The target was the YcgL domain-containing protein AHAT_33570 from Alteromonadaceae.

Target sequence: MFCAVYKSLKKQQTYLYIEKKDDFSPVPASLLELMGAKELVMLVPKRPTKDFASVEINTLEAAFKEQGYYLQLPPPPENYLKQHLAAQAKAKND

Starting antibody Fv, numbered sequentially along each chain: VH: QVQLVQSGAEVKKPGSSVKVSCKASGYTFKFHNMEWVRQAPGQGLEWMGIIIILLRYTDYNQRFKGRVTITADESTSTAYMELSSLRSEDTAVYYCARSNSRIAFALDLWGQGTLVTVSS VL: DIVMTQTPLSLSVTPGQPASISCRSSQSLLDDDGDYHLHWYLQKPGQSPQLLIYEVSNRASGVPDRFSGSGSGTDFTLKISRVEAEDVGVYYCMQSLFGLLTFGQGTKLEIK

Folding the sequences together gives this model.
């Protein structure tokens, strides 16, 4: 098994990836508390081939090596981009 | 209801390509792998490849490497298999099947199959 | 590559009699968690394959209890305690270790 994927039942579109099913020991206790209840949604198979063409797989492998887990957060709201562009235009006139 | 619905039968000439679609419904598309399996007339089942949709990762049976491309569109919950440089021996029924990681990747849901006939 | 070998390739059975199908893998199908990646499928005439038994011995939803699976290591068996007319079709074993799939050749079951 390459990793296990858990969905937060408290935080929408929030997923926790860990290398061993049900082994949350690498995850900070405060992060587990913020996520609340979790649901296993998928196991990802380990592949014999060392093909790392996927950006997603490379990101997971780096996070596992650095900290032993990966936390996927939802993308920012659509209107955040409009606010950012407006702020940029204002700063440019300075 | 939980199902996989494939595109209709196709008749193709040698040297052309075919792209078979597989629309999933009734479950979370990206949390299951999708497999492609074919069956030539009177023959057994032959695995073609897998897509791990969540991780945008594909792997293929070495026999088809270079001719098969598997893709998925999460917005439509649809997987695709494209086979290029078609030959008469590619005449087969092509299936998509859902892999369930909770039961050791057993194929617990199958599409109805798509007959692809390759003839002059 | 893992090779899957089924015997017999063809089986003709009188209704009400038992049937037994063997599947052998070229290497162990046991994973690190103690689960066997061996499954059985039935393809009835004119139909798509359907999952019959998963992880050696677990019946899929709706599968009658006359179907049972057993085995370990590299040797696995599917048994039908009393064959019925609706059991006609081709039976396949499949390994899913490491997410790569290999089917056996199939065993055609007929009523005689």

All structures and outcomes described here were predicted by computation, and none was measured in an assay.

## Mutant 1: VH R102I

Isoleucine replaced VH R102 in CDR-H3, which had hydrogen-bonded to the backbone of target L40. The mutant ranked better than the starting design and became the incumbent. The isoleucine lay against target L40 and M42, suggesting that this nonpolar strand surface suited a hydrophobic partner. Elsewhere, VH Y57 gained target F52, while VH L54 and L55 lost target V5 and L60, respectively.

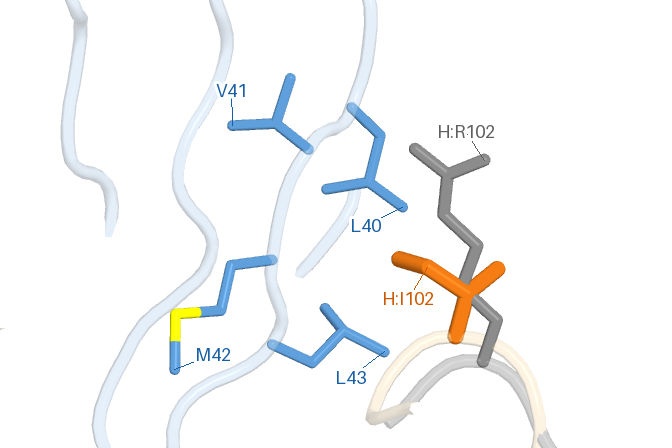
VH R102I, with the old side chain in gray, the new one in orange and target L40, V41, M42 and L43 in blue. The close-ups each come from a single predicted structure, whose polar contacts are dashed; some don't hold up in repeat predictions, and the text doesn't count them.

## Mutant 2: VH D59S

VH D59 in CDR-H2, which formed a salt bridge with target R47, was changed to serine. This ranked worse than the incumbent. Serine made no lasting contact with the target, and the missing charge pair probably outweighed a restored contact between VH L55 and target L60.

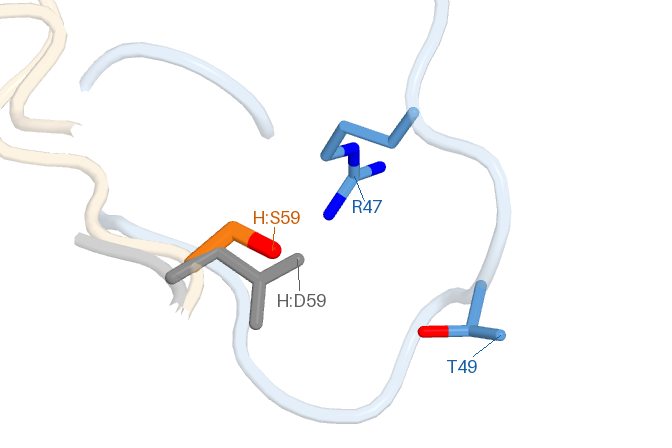
VH D59S beside target R47 and T49.

## Mutant 3: VL L100Q

In CDR-L3, VL L100 rested against target loop residues R47 and P48. Substituting glutamine gave a worse rank. The new side chain only grazed target T49. Although VH gained some hydrophobic contacts, a flexible amide was apparently a poor exchange for nonpolar packing against this loop.

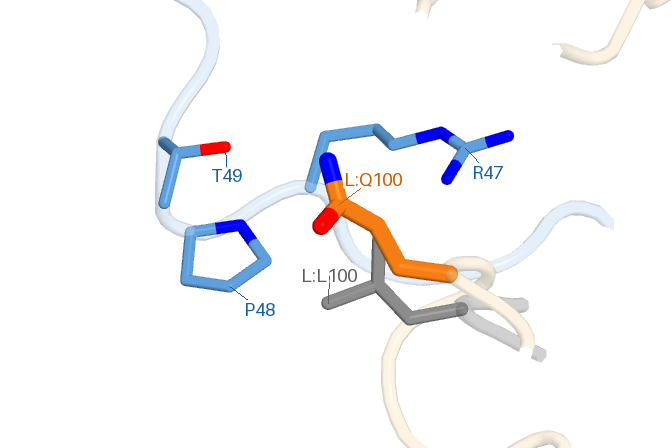
VL L100Q with target R47, P48 and T49.

## Mutant 4: VH Y57M

Methionine took the place of VH Y57, a CDR-H2 residue touching target R47, F52 and I57. The mutant ranked worse. Methionine still reached target R47 and I57 but lost F52, suggesting that a broad aromatic ring covered this patch better than a slender chain.

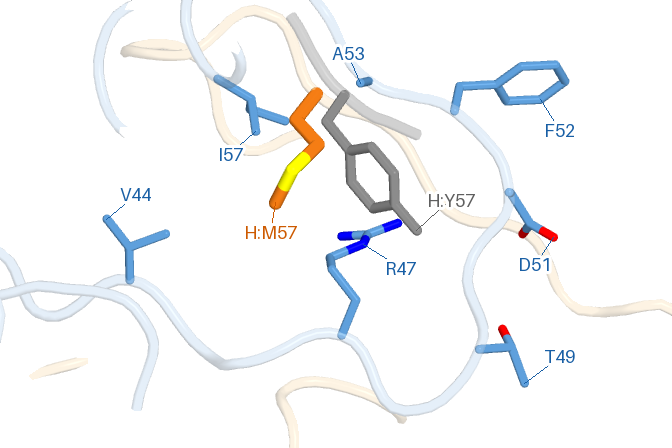
VH Y57M among target residues including R47, F52 and I57.

## Mutant 5: VL L100P

VL L100, still in contact with target R47 and P48, was next changed to proline. Ranking better, this mutant became the incumbent. Proline settled against target T49, and VH E35 formed a salt bridge with target R47, which VH Y57 no longer touched. VH I52 and L55 also gained target V44 and L60, respectively. Because proline restricts the backbone, it may have shaped CDR-L3 in a way that improved the fit across both chains.

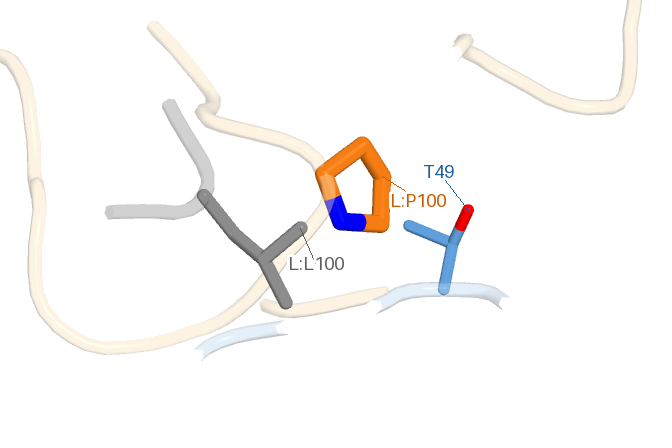
VL L100P near target T49, with the old binder superimposed on the new pose.

## Mutant 6: VH N33S

VH N33 in CDR-H1, which only brushed target M42 and P45, was shortened to serine. The result ranked better, and the substitution was carried forward. Serine touched the same residues just as lightly, while VH F105 gained target V44 and VH L54 lost target M42. A smaller residue may have let CDR-H3 sit closer, but the contacts offered no clear explanation.

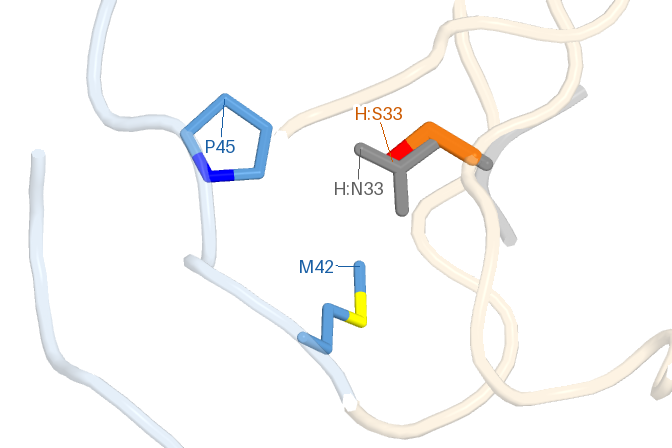
VH N33S beside target M42 and P45.

## Mutant 7: VH Y57D

Aspartate replaced VH Y57, whose ring now lay against target K50, F52 and I57. This mutant ranked far worse. Aspartate kept target I57, formed a salt bridge with target K50 and hydrogen-bonded to target S54. Like methionine, however, it lost target F52. Polar groups pay a price for shedding water, so the new bonds probably could not repay the lost aromatic packing.

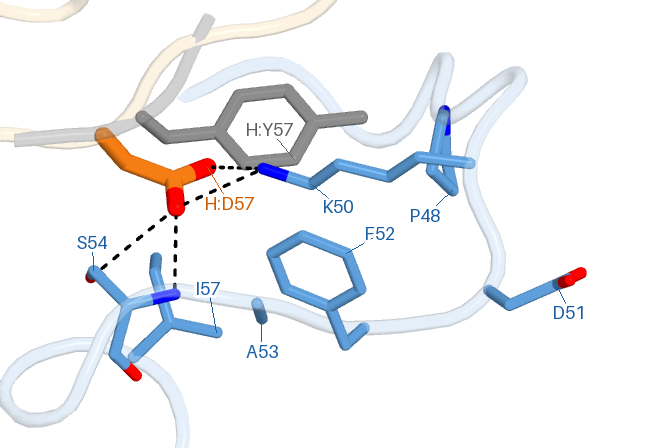
VH Y57D among target residues including K50, F52, S54 and I57.

## Mutant 8: VH S101I

VH S101 in CDR-H3 touched target L43 and hydrogen-bonded to its backbone. With isoleucine there, the design ranked far worse. No reliable arrangement of the complex emerged, so new contacts could not be assigned. Isoleucine lacks a hydroxyl and adds branched bulk, and either difference might have disrupted the close approach to the target strand.

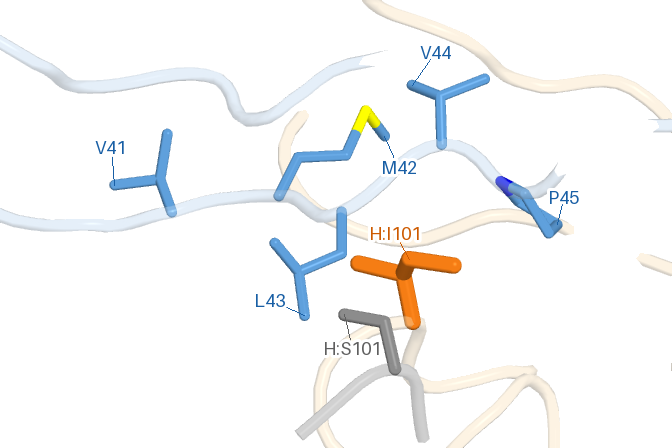
VH S101I with the target segment from V41 to P45.

## Mutant 9: VH L55R

Arginine was substituted for VH L55 in CDR-H2, which nestled among target F2, E56, I57 and L60 and hydrogen-bonded through its backbone to target S54. The rank was far worse, and the binder could not be placed on the target with confidence. A long, charged side chain was probably incompatible with this largely hydrophobic site between strand and helix.

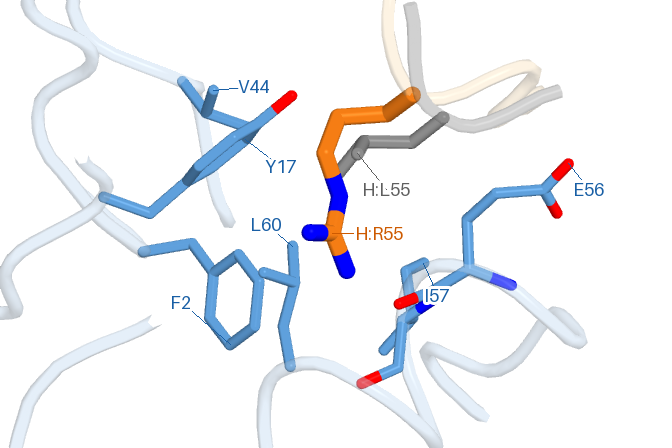
VH L55R superimposed on the earlier design's pose, with target F2, Y17, V44, E56, I57 and L60.

## Mutant 10: VH H32L

VH H32 in CDR-H1 made only glancing contact with target M42. Its replacement by leucine ranked far worse. Leucine had no persistent target contact, and although VH L54 regained target M42, VH T58 and D59 lost interactions with target K50. The histidine may have supported the shape of the binding loops, since its direct contact hardly explained so large an effect.

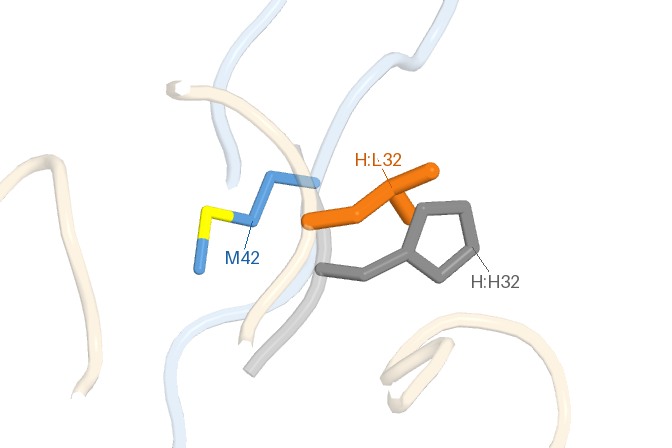
VH H32L near target M42.

## Mutant 11: VH D59H

Histidine replaced VH D59, which by now touched target T49 and K50 and hydrogen-bonded to both the side chain and backbone of that threonine. The mutant ranked far worse. Histidine scarcely reached target T49, VH E35 lost its salt bridge to target R47, and VH I52 parted from target V44 and P45. Together with the serine result, this suggested that the target loop preferred a compact carboxylate here.

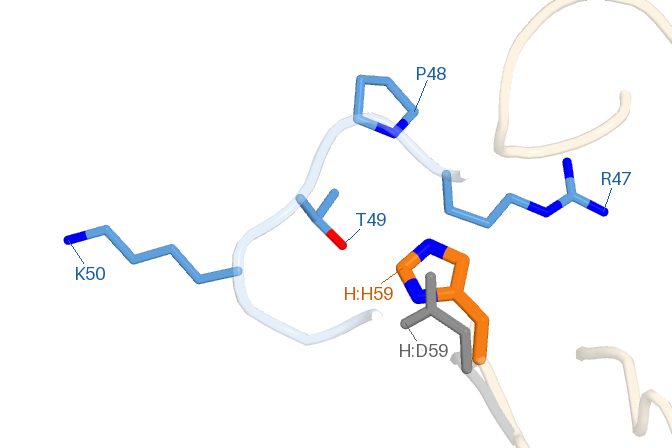
VH D59H with target R47, P48, T49 and K50.

## Mutant 12: VL P100N

VL P100, seated against target T49, was changed to asparagine. The design ranked worse. Asparagine only skimmed target R47, whose salt bridge shifted from VH E35 to VH D59, and the contacts gained with target V44 and L60 in mutant 5 disappeared. This reversal supported a structural role for proline and echoed the poor showing of glutamine.

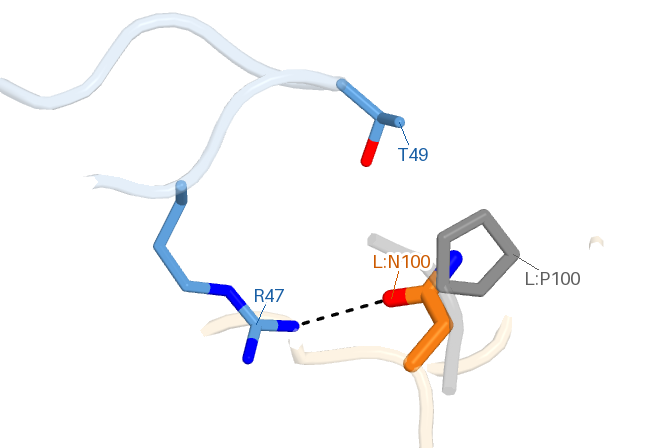
VL P100N beside target R47 and T49.

## Mutant 13: VH R56Y

VH R56 in CDR-H2 lay against target helix residue E56 and formed a salt bridge with it. The tyrosine mutant ranked about the same, and the incumbent was retained. Tyrosine preserved the packing without the charge pair, implying that this salt bridge contributed little or that the ring compensated for it.

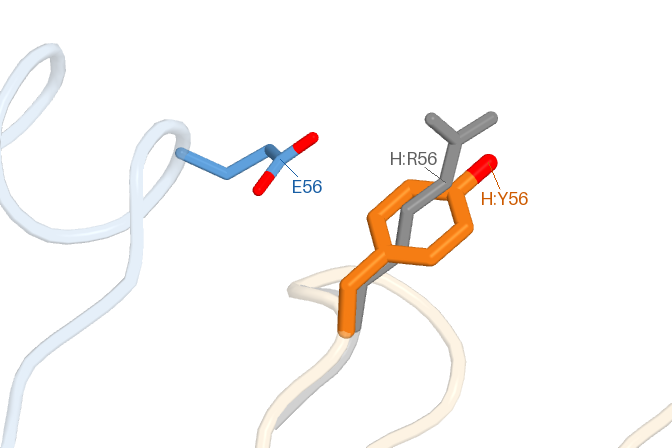
VH R56Y next to target E56.

## Mutant 14: VL G99Y

Tyrosine was introduced at VL G99 in CDR-L3, where glycine had lightly touched target R47 and T49. This ranked far worse. Both the new ring and VH Y57 met target R47, but that arginine lost its salt bridge with VH E35. Hydrogen bonds from VH T58 and D59 to target K50 and T49 also vanished. The added bulk probably displaced the target loop from its polar partners.

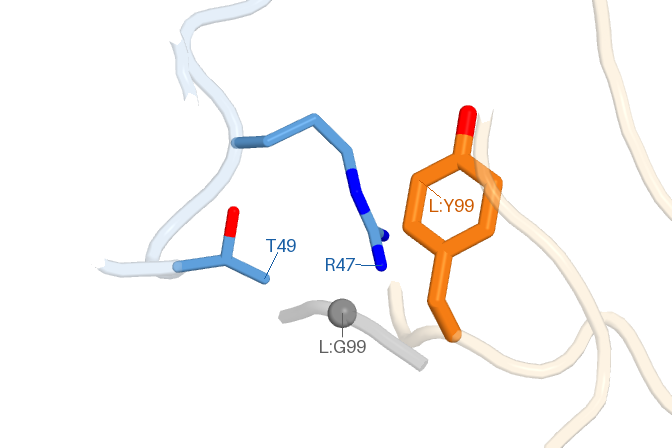
VL G99Y with target R47 and T49.

## Mutant 15: VL L101I

VL L101, a CDR-L3 residue lying against target R47, was exchanged for its isomer isoleucine. The mutant ranked far worse. Contact with target R47 survived, but VH I52, L55 and D59 lost their packing against target V44, L60 and K50, respectively. Branching nearer the backbone may have shifted CDR-L3 and the neighboring VH surface, though the local contact did not explain the penalty.

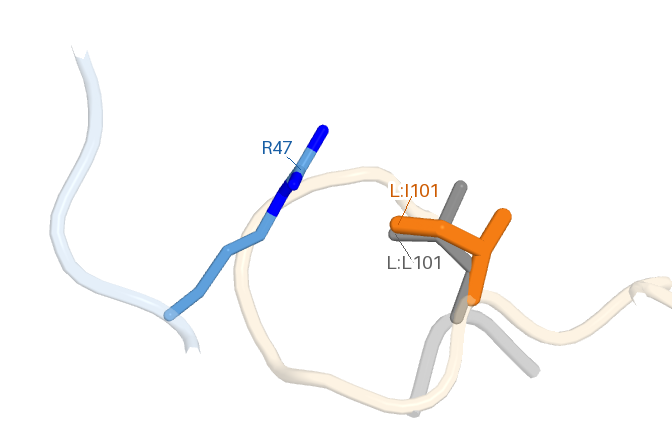
VL L101I beside target R47.

## What the predictions favored

The best design combined VH N33S+R102I with VL L100P. It ranked far better than the start, and its interface was predicted with confidence.

Final sequence: VH: QVQLVQSGAEVKKPGSSVKVSCKASGYTFKFHSMEWVRQAPGQGLEWMGIIIILLRYTDYNQRFKGRVTITADESTSTAYMELSSLRSEDTAVYYCARSNSIIAFALDLWGQGTLVTVSS VL: DIVMTQTPLSLSVTPGQPASISCRSSQSLLDDDGDYHLHWYLQKPGQSPQLLIYEVSNRASGVPDRFSGSGSGTDFTLKISRVEAEDVGVYYCMQSLFGPLTFGQGTKLEIK

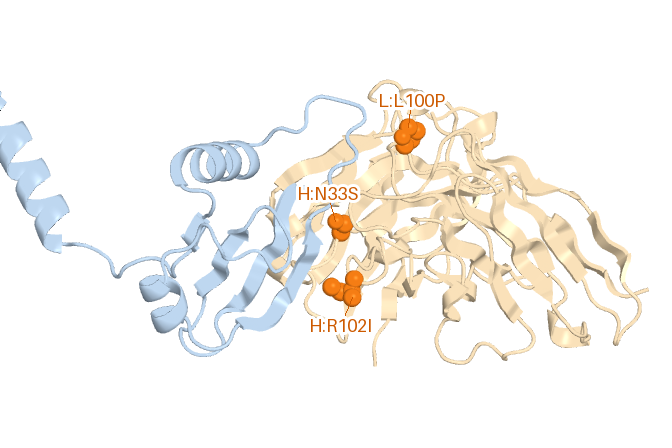
The final complex, with the target in pale blue, the binder in pale orange and the side chains of VH S33, VH I102 and VL P100 as orange spheres.

Along the target's strands, the predictions favored hydrophobic side chains, with VH I102 against target L40. VH F31, I52, L54 and F105 covered more of this surface, although they were never varied. VH L55 supplied an aliphatic side chain between strand and helix, and VH Y57 an aromatic ring against target F52. Small serines were preferred at VH positions 33 and 101, the latter bonding to the target backbone, while VH position 56 accepted arginine or tyrosine.

At the target loop from R47 to K50, the predictions favored acidic partners in VH E35 and D59, alongside glycine, proline and leucine at VL positions 99 to 101. They argued against bulk at VH S101 or VL G99, charge at VH L55 or Y57, amides at VL position 100, and the substitutions VH H32L and VL L101I. Even residues with little direct contact were best judged by their effect on the whole modelled interface.